Swaps in a minibinder against TEN1

The target is the telomere length regulation and capping protein TEN1 from Sordariomycetes.

Target sequence: MSRGPLPTQLCLLSDLLSKSPGAKVRFLGCVTSYSTVSAVLTLKHDFPQGSNVTALVDVSLLLETLKSAETSIGEWVNVIGYVTPAPSGTRTRGTSRNPQNVAIQALLLYSAGPLNVQRYETNFGAD

Starting minibinder: LKLKKLSEEDKKEALKIQISILSFASKYNYSVPSKYKDKALKFLTDQKKEIKKIIDKFNDIEEIDDEEYIIYEKLSALLDIVVDYEDYVNSLQ

Predicted starting complex, target first:
């Protein structure tokens, strides 16, 4: 493998399933839940519409700097981190197209600020 | 000559850089007003220089420990953010 840290790949949250464990990613997501016990932040971004991908973001490396606004349900945040292997034995309930979970080890997380979600999405759709 | 560890001063500076850059990114999120173009570029350029100074010190560290590795990874990610923001700000009219 290459020397030094991998370049950060900017991607949609929905594209996280296509990334191999160890990939360094940057993505936008909306907080849907936060577990203080496990230090896991759950993020979603339904784009393209109908995407059923959930990012399970381990924020344990961020606890000393993490702000309460960044873990509030409905808050949009940017995450930089590594795709990690899914926990073995974990099952999610759902439809016949079960929700797909992707585990992320967060390195950095920050609020999206004056976000225009439609503009963000246009950047990925304008190819 | 090789260093054995990243200094405590460098660790504090890395955290200061992280806070500064993430505060900038959170505040503006690619919505920097054009009247602030020059000030934003100076900020980003200065942060990039400070990041590189600390990153370069890792070449001199004999055995990187877990804490130092995390700092290195964060600085690399911050550098990516800064470069991306520089490209954006340079495109402003």
């Amino acid at each position: 493998m290459s020397r030094g840290p991998l370049p950060t790949q900017l991607c949609l949250l929905s594209d996280l399933l296509s990334k191999s464990p160890g990939a360094k990613v940057r993505f936008l997501g909306c907080v849907t839940s936060y577990s203080t016990v496990s230090a896991v932040l759950t993020l979603k971004h339904d784009f393209p519409q109908g995407s059923n991908v959930t990012a399970l973001v381990d924020v344990s490396l961020l606890l000393e700097t993490l702000k309460s606004a960044e873990t509030s349900i409905g808050e949009w945040v940017n995450v930089i981190g590594y795709v990690t292997p899914a926990p073995s034995g974990t099952r999610t309930r759902g439809t016949s197209r079960n929700p797909q979970n992707v585990a992320i080890q967060a390195l950095l997380l920050y609020s999206a600020g004056p976000l225009n979600v439609q503009r963000y999405e246009t950047n990925f759709g304008a190819d | 000559l090789k260093l054995k560890k990243l200094s405590e001063e460098d660790k504090k500076e890395a955290l200061k850089i992280q806070i500064s850059i993430l505060s900038f990114a959170s505040k503006y999120n690619y919505s920097v007003p054009s009247k602030y173009k020059d000030k934003a570029l100076k900020f980003l350029t200065d942060q990039k220089k400070e990041i590189k100074k600390i990153i370069d010190k890792f070449n001199d560290i004999e055995e990187i420990d877990d804490e130092e590795y995390i700092i290195y990874e964060k600085l690399s990610a911050l550098l990516d953010i800064v470069v991306d923001y520089e490209d954006y700000v340079n495109s402003l009219q």

All structures and binding outcomes here were computed, and none was measured.

1. A77D replaced a binder alanine in helix 3 that rested on the target's Ile80. The mutant was a far poorer predicted binder than the starting design. Asp77 formed a salt bridge with target Arg26, but in a different pose. A charge probably could not be accommodated against the isoleucine.

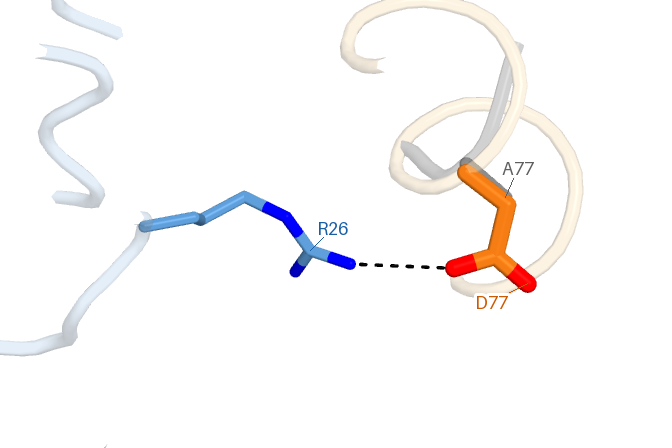
A77D near target Arg26, with the old binder laid onto the new pose; in the close-ups, old side chains are gray, new ones orange and target residues blue. Each close-up shows one of several predicted models, with close polar atoms joined by dashes; the text counts only contacts that most of the models share.

2. A25V and S26A changed neighbors in helix 1, where Ala25 lay against target Tyr110 and Ser26 hydrogen-bonded to the backbone of target Ser111. The pair was expected to reduce affinity sharply. Val25 still met Tyr110, and binder Ser76 gained a hydrogen bond to target Lys24, but Ala26 only grazed the target. Losing the serine hydroxyl was a plausible cause, though the valine may have contributed.

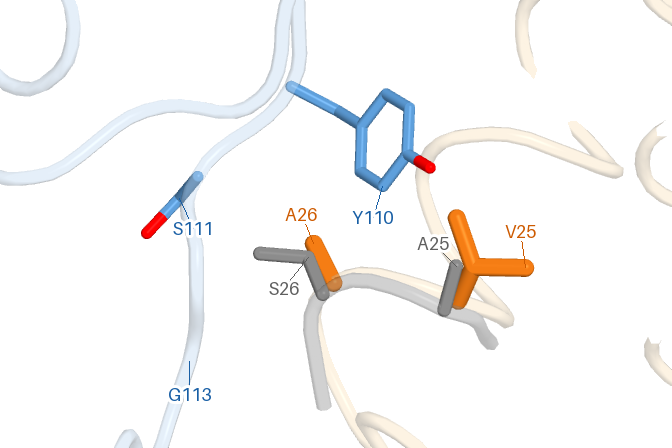
A25V and S26A with target Tyr110, Ser111 and Gly113.

3. A25F and L78S altered the alanine on target Tyr110 and a helix 3 leucine on target Leu108. This made a poorer predicted binder. Phe25 stayed on Tyr110, but Ser78 hardly reached Leu108, and binder Gln18 and Lys74 lost that leucine too. New contacts with target Leu61 and Asn78 apparently did not make up for the thinner cover over Leu108, although neither swap was tested alone.

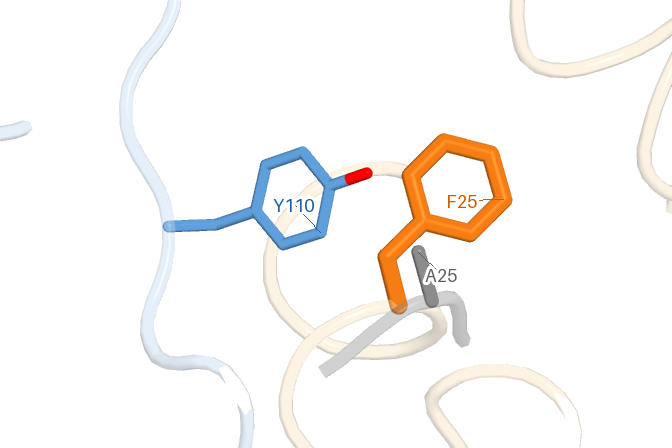
A25F beside target Tyr110.

4. D84V replaced the helix 3 aspartate that formed a salt bridge with target Arg26. Predicted affinity fell steeply. Val84 scarcely touched the arginine, and other contacts went too, including the salt bridge from binder Glu73 to target Lys24. The charge pair probably helped hold the whole helix in place.

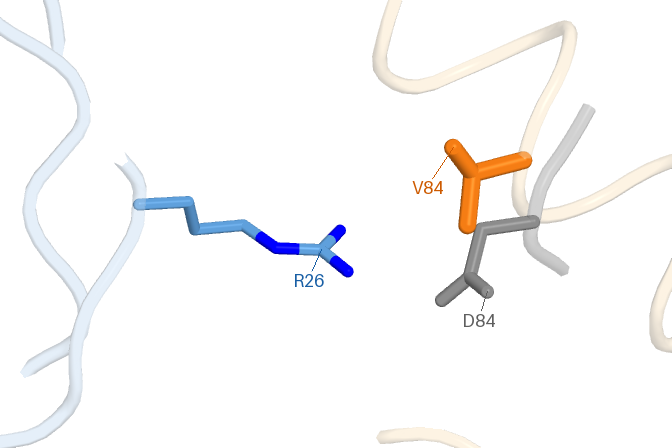
D84V beside target Arg26.

5. S26Y put an aromatic ring in place of the serine bonded to the target's Ser111 backbone. The result was a much poorer predicted binder. Tyr26 lay against target Ser111 and Gly113 without the hydrogen bond, and binder Asn29 lost its packing on target Ala112. Like the alanine before it, tyrosine could not put a hydroxyl where serine had, which suggested that the short polar contact mattered.

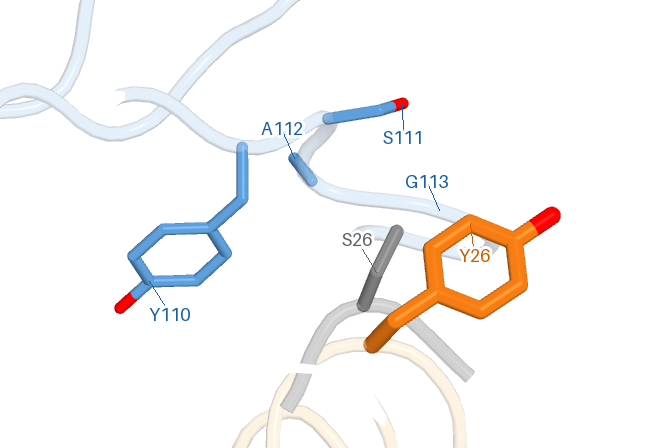
S26Y with target Tyr110, Ser111, Ala112 and Gly113.

6. Y30I and K74E replaced a loop tyrosine hydrogen-bonded to target Arg26 and a helix 3 lysine lying across target Leu107 and Leu108. Together they were expected to reduce affinity greatly. The complex could not be modelled reliably, so either the missing hydroxyl or the shorter, oppositely charged side chain at 74 could have been responsible.

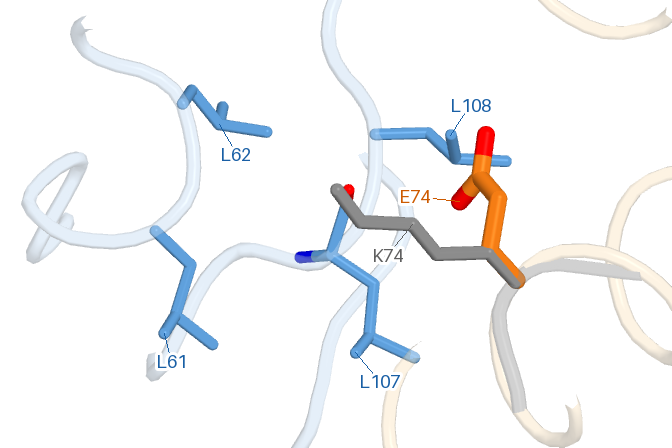
K74E laid onto the earlier design's pose, with target Leu61, Leu62, Leu107 and Leu108.

7. A25P placed proline in helix 1, where alanine had touched target Tyr110. This mutant was a far poorer predicted binder. Pro25 kept no stable contact, and binder Ser26 and Asn29 lost their hydrogen bonds to the backbone of target Ser111 and Ala112. Proline lacks the amide hydrogen a helix needs, and it probably distorted this stretch.

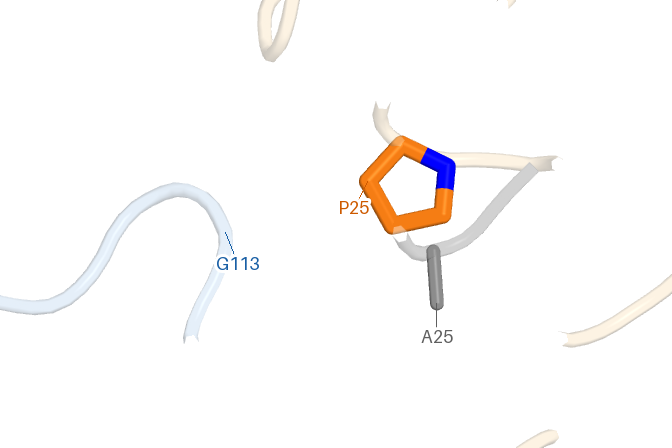
A25P near target Gly113, with the old binder laid onto the new pose.

8. E73D shortened a helix 3 glutamate that touched target Pro5, Tyr82 and Leu107, hydrogen-bonded to Tyr82 and Lys24, and formed a salt bridge with that lysine. The swap was expected to enhance affinity, and the mutant became the running best. Asp73 kept all those interactions, while binder Tyr69 gained contact with Pro5. The shorter side chain may have let the helix settle closer while keeping its charge.

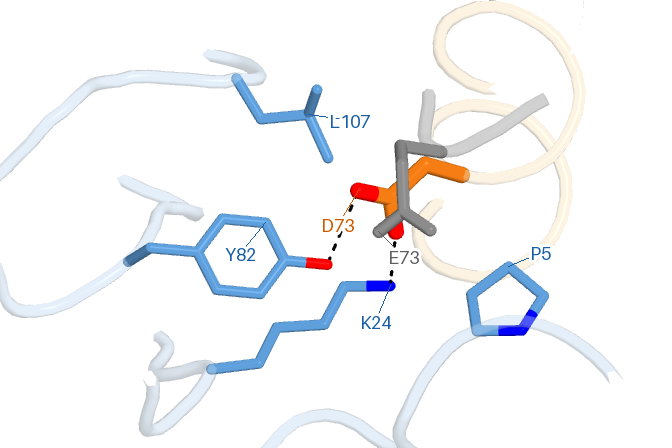
E73D among target Pro5, Lys24, Tyr82 and Leu107.

9. L22R and D73S replaced a helix 1 leucine on target Tyr110 and the new aspartate paired with target Lys24. Against the running best, this was a much poorer predicted binder, with no dependable pose. Putting a charge on a hydrophobic patch and removing a salt bridge were both plausible causes.

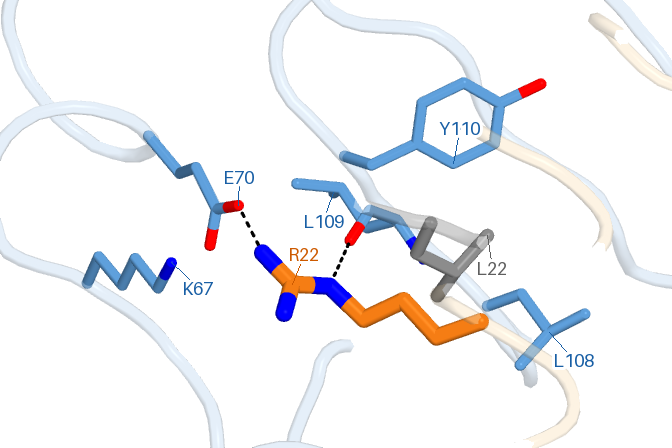
L22R with target Lys67, Glu70, Leu108, Leu109 and Tyr110.

10. S31L and A77L put leucines in place of a loop serine that brushed target Pro114 and the alanine on target Ile80. A large reduction in affinity was expected. The binder could not be placed with confidence. Together with A77D, this hinted that position 77 had little spare room, though Leu31 may have played a part.

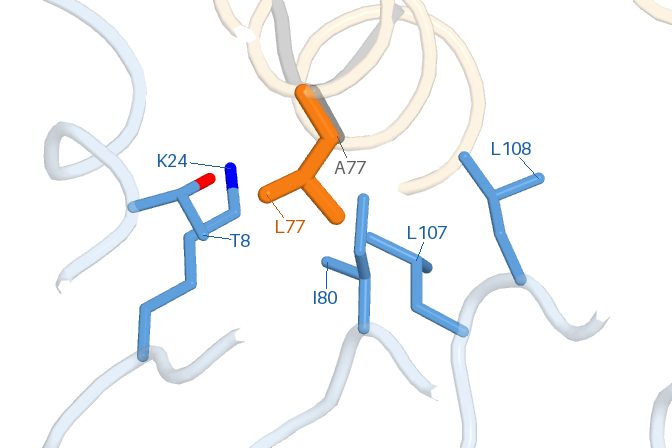
A77L laid onto the earlier design's pose, with target Thr8, Lys24, Ile80, Leu107 and Leu108.

11. K74Y and I81Q changed the lysine on target Leu107 and Leu108 and a helix 3 isoleucine on target Ile80 and Tyr110. Predicted binding was far poorer, and no trustworthy pose emerged. A polar amide may have suited the hydrophobic site at 81 badly, or a rigid ring may have failed to follow the lysine's path.

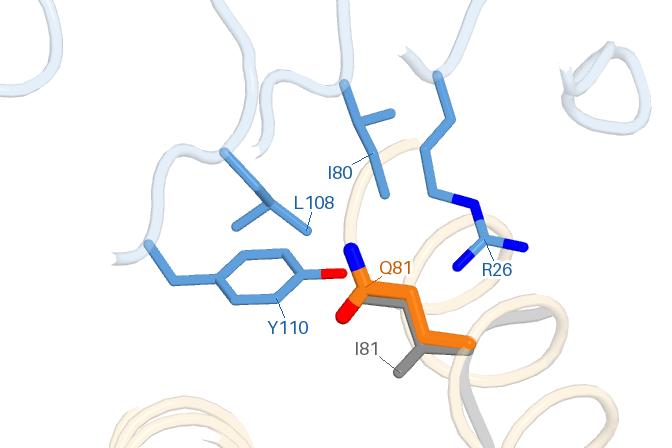
I81Q laid onto the earlier design's pose, with target Arg26, Ile80, Leu108 and Tyr110.

12. Y72W enlarged the helix 3 aromatic that rested on target Gly4 and Pro5. Predicted affinity was essentially unchanged, and the swap was not kept. Trp72 touched the same residues, so either flat ring seemed able to cover this part of the target's N-terminal loop.

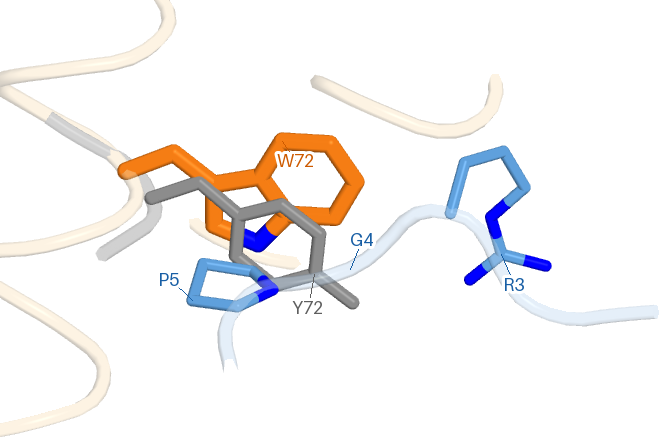
Y72W with target Arg3, Gly4 and Pro5.

13. K27L replaced a helix 1 lysine that only skimmed target Pro114. The swap was expected to reduce affinity substantially. Leu27 made no lasting contact with the target, and the contacts did not explain so large an effect.

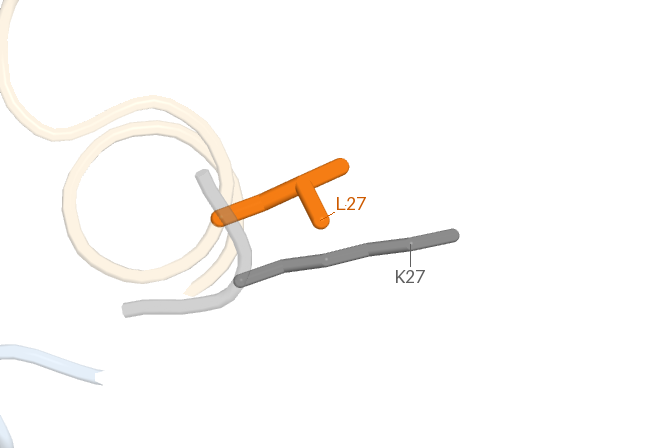
K27L, with no target residue close enough to be drawn.

14. L22F and Y28D changed two helix 1 residues, the leucine on target Tyr110 and a tyrosine at the fringe of target Pro114. The mutant was a far poorer predicted binder. Phe22 reached both Leu108 and Tyr110 of the target, and Asp28 remained marginal, but binder Ser26 lost its hydrogen bond to target Ser111. Either swap might have nudged the helix away from that backbone.

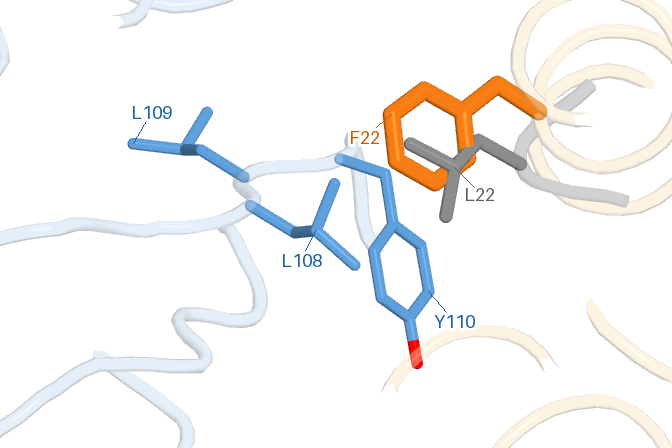
L22F with target Leu108, Leu109 and Tyr110.

15. Y69L replaced the helix 3 tyrosine that lay on target Pro5. It was expected to reduce affinity. Leu69 held no steady contact, binder Tyr72 lost target Gly4, and binder Asp73 lost its salt bridge to target Lys24, although binder Leu22 picked up target Leu108. Aromatic rings stack well on proline, and this one probably steadied its end of the helix.

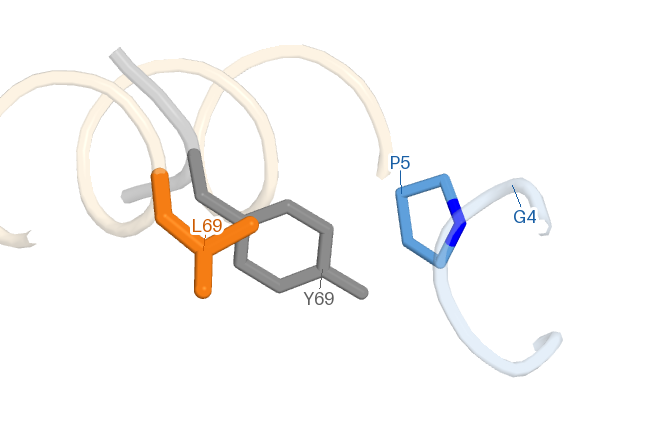
Y69L near target Gly4 and Pro5.

16. Y72W and K74R changed the tyrosine on target Gly4 and Pro5 and the lysine on target Leu107 and Leu108. This was a better predicted binder, and it became the running best with both swaps. Trp72 now reached target Arg3 as well. Arg74 kept the leucine packing and added hydrogen bonds to the backbone of target Leu61 and Leu107. Since Y72W alone had been neutral, the guanidinium group was the likelier source of the gain, perhaps with help from the tryptophan.

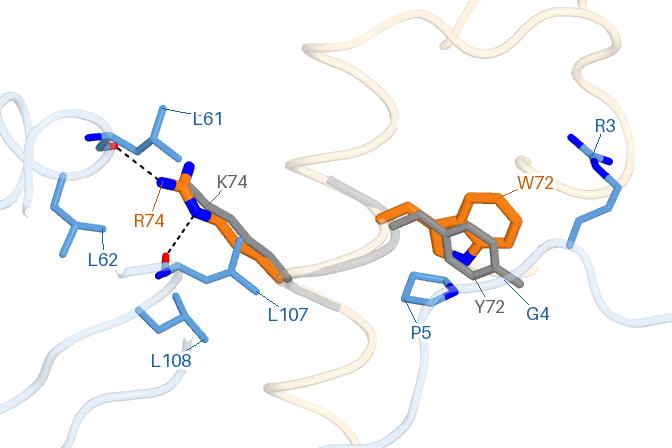
Y72W and K74R with target Arg3, Gly4, Pro5, Leu61, Leu62, Leu107 and Leu108.

17. Q18R and I64L replaced a helix 1 glutamine on target Leu108 and a loop isoleucine that grazed target Arg3. The pair was expected to reduce affinity severely, and the pose became uncertain. A longer, charged side chain beside Leu108 may have fitted badly, but the change in the loop could not be excluded.

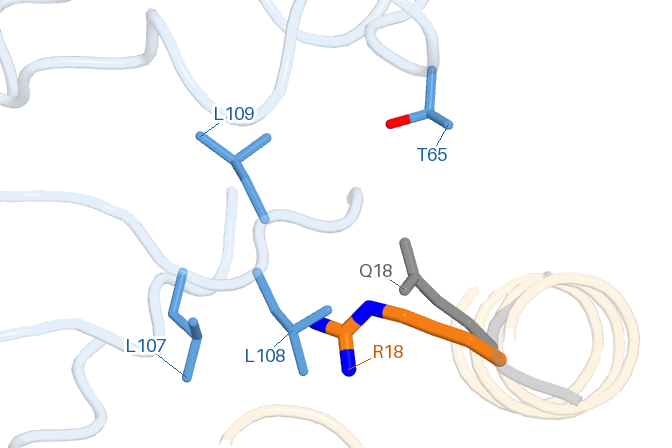
Q18R laid onto the earlier design's pose, with target Thr65, Leu107, Leu108 and Leu109.

18. V83K replaced a helix 3 valine that had no consistent contact with the target. Predicted affinity stayed about the same, and the running best stood. Lys83 did not engage the target either, so the position probably lay outside the interface.

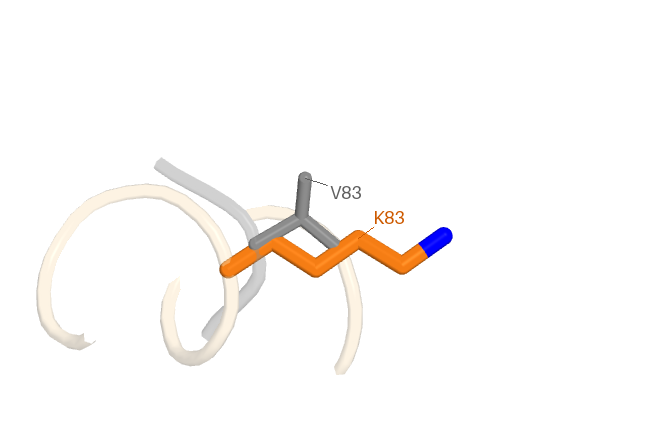
V83K, with no target residue close enough to be drawn.

The best design overall came from mutant 16 and carried Y72W, E73D and K74R. It was a better predicted binder than the start, and its interface was modelled with confidence.

Final minibinder: LKLKKLSEEDKKEALKIQISILSFASKYNYSVPSKYKDKALKFLTDQKKEIKKIIDKFNDIEEIDDEEYIIWDRLSALLDIVVDYEDYVNSLQ

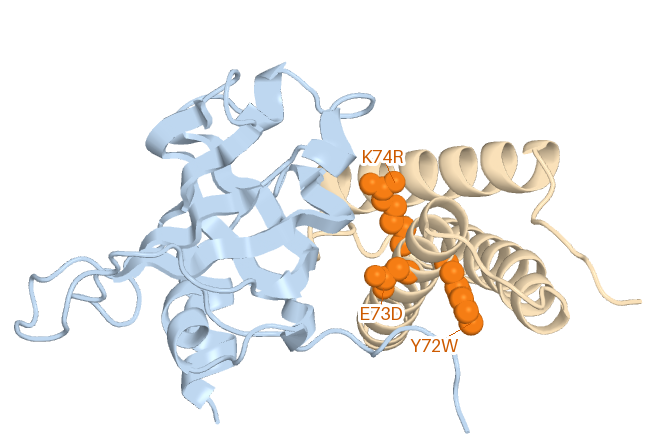
The final complex, with the target in pale blue, the binder in pale orange and the side chains that differ from the start as orange spheres.

The predictions favored a binder that covered the target's Ile80, Leu108 and Tyr110 with compact, mostly nonpolar side chains: Leu22, Ala25, Ala77, Leu78 and Ile81, with Gln18 alongside. Around that patch they favored well-placed polar groups. Binder Asp73 and Asp84 paired with target Lys24 and Arg26, while Ser26, Asn29, Arg74 and Asp80 hydrogen-bonded to the target's backbone, though Asn29 and Asp80 were never swapped. Target Pro5 was best served by an aromatic at binder position 69, with either tyrosine or tryptophan at 72.

The predictions argued against a charge at 77, proline at 25, a bulky ring at 26, and giving up the acid at 84, the ring at 69 or Lys27, the last for unexplained reasons. Extra bulk or polarity over the hydrophobic patch also looked unfavorable, although most of that evidence came from paired swaps. The predicted gains came from conservative changes that kept a side chain's chemistry and adjusted its reach.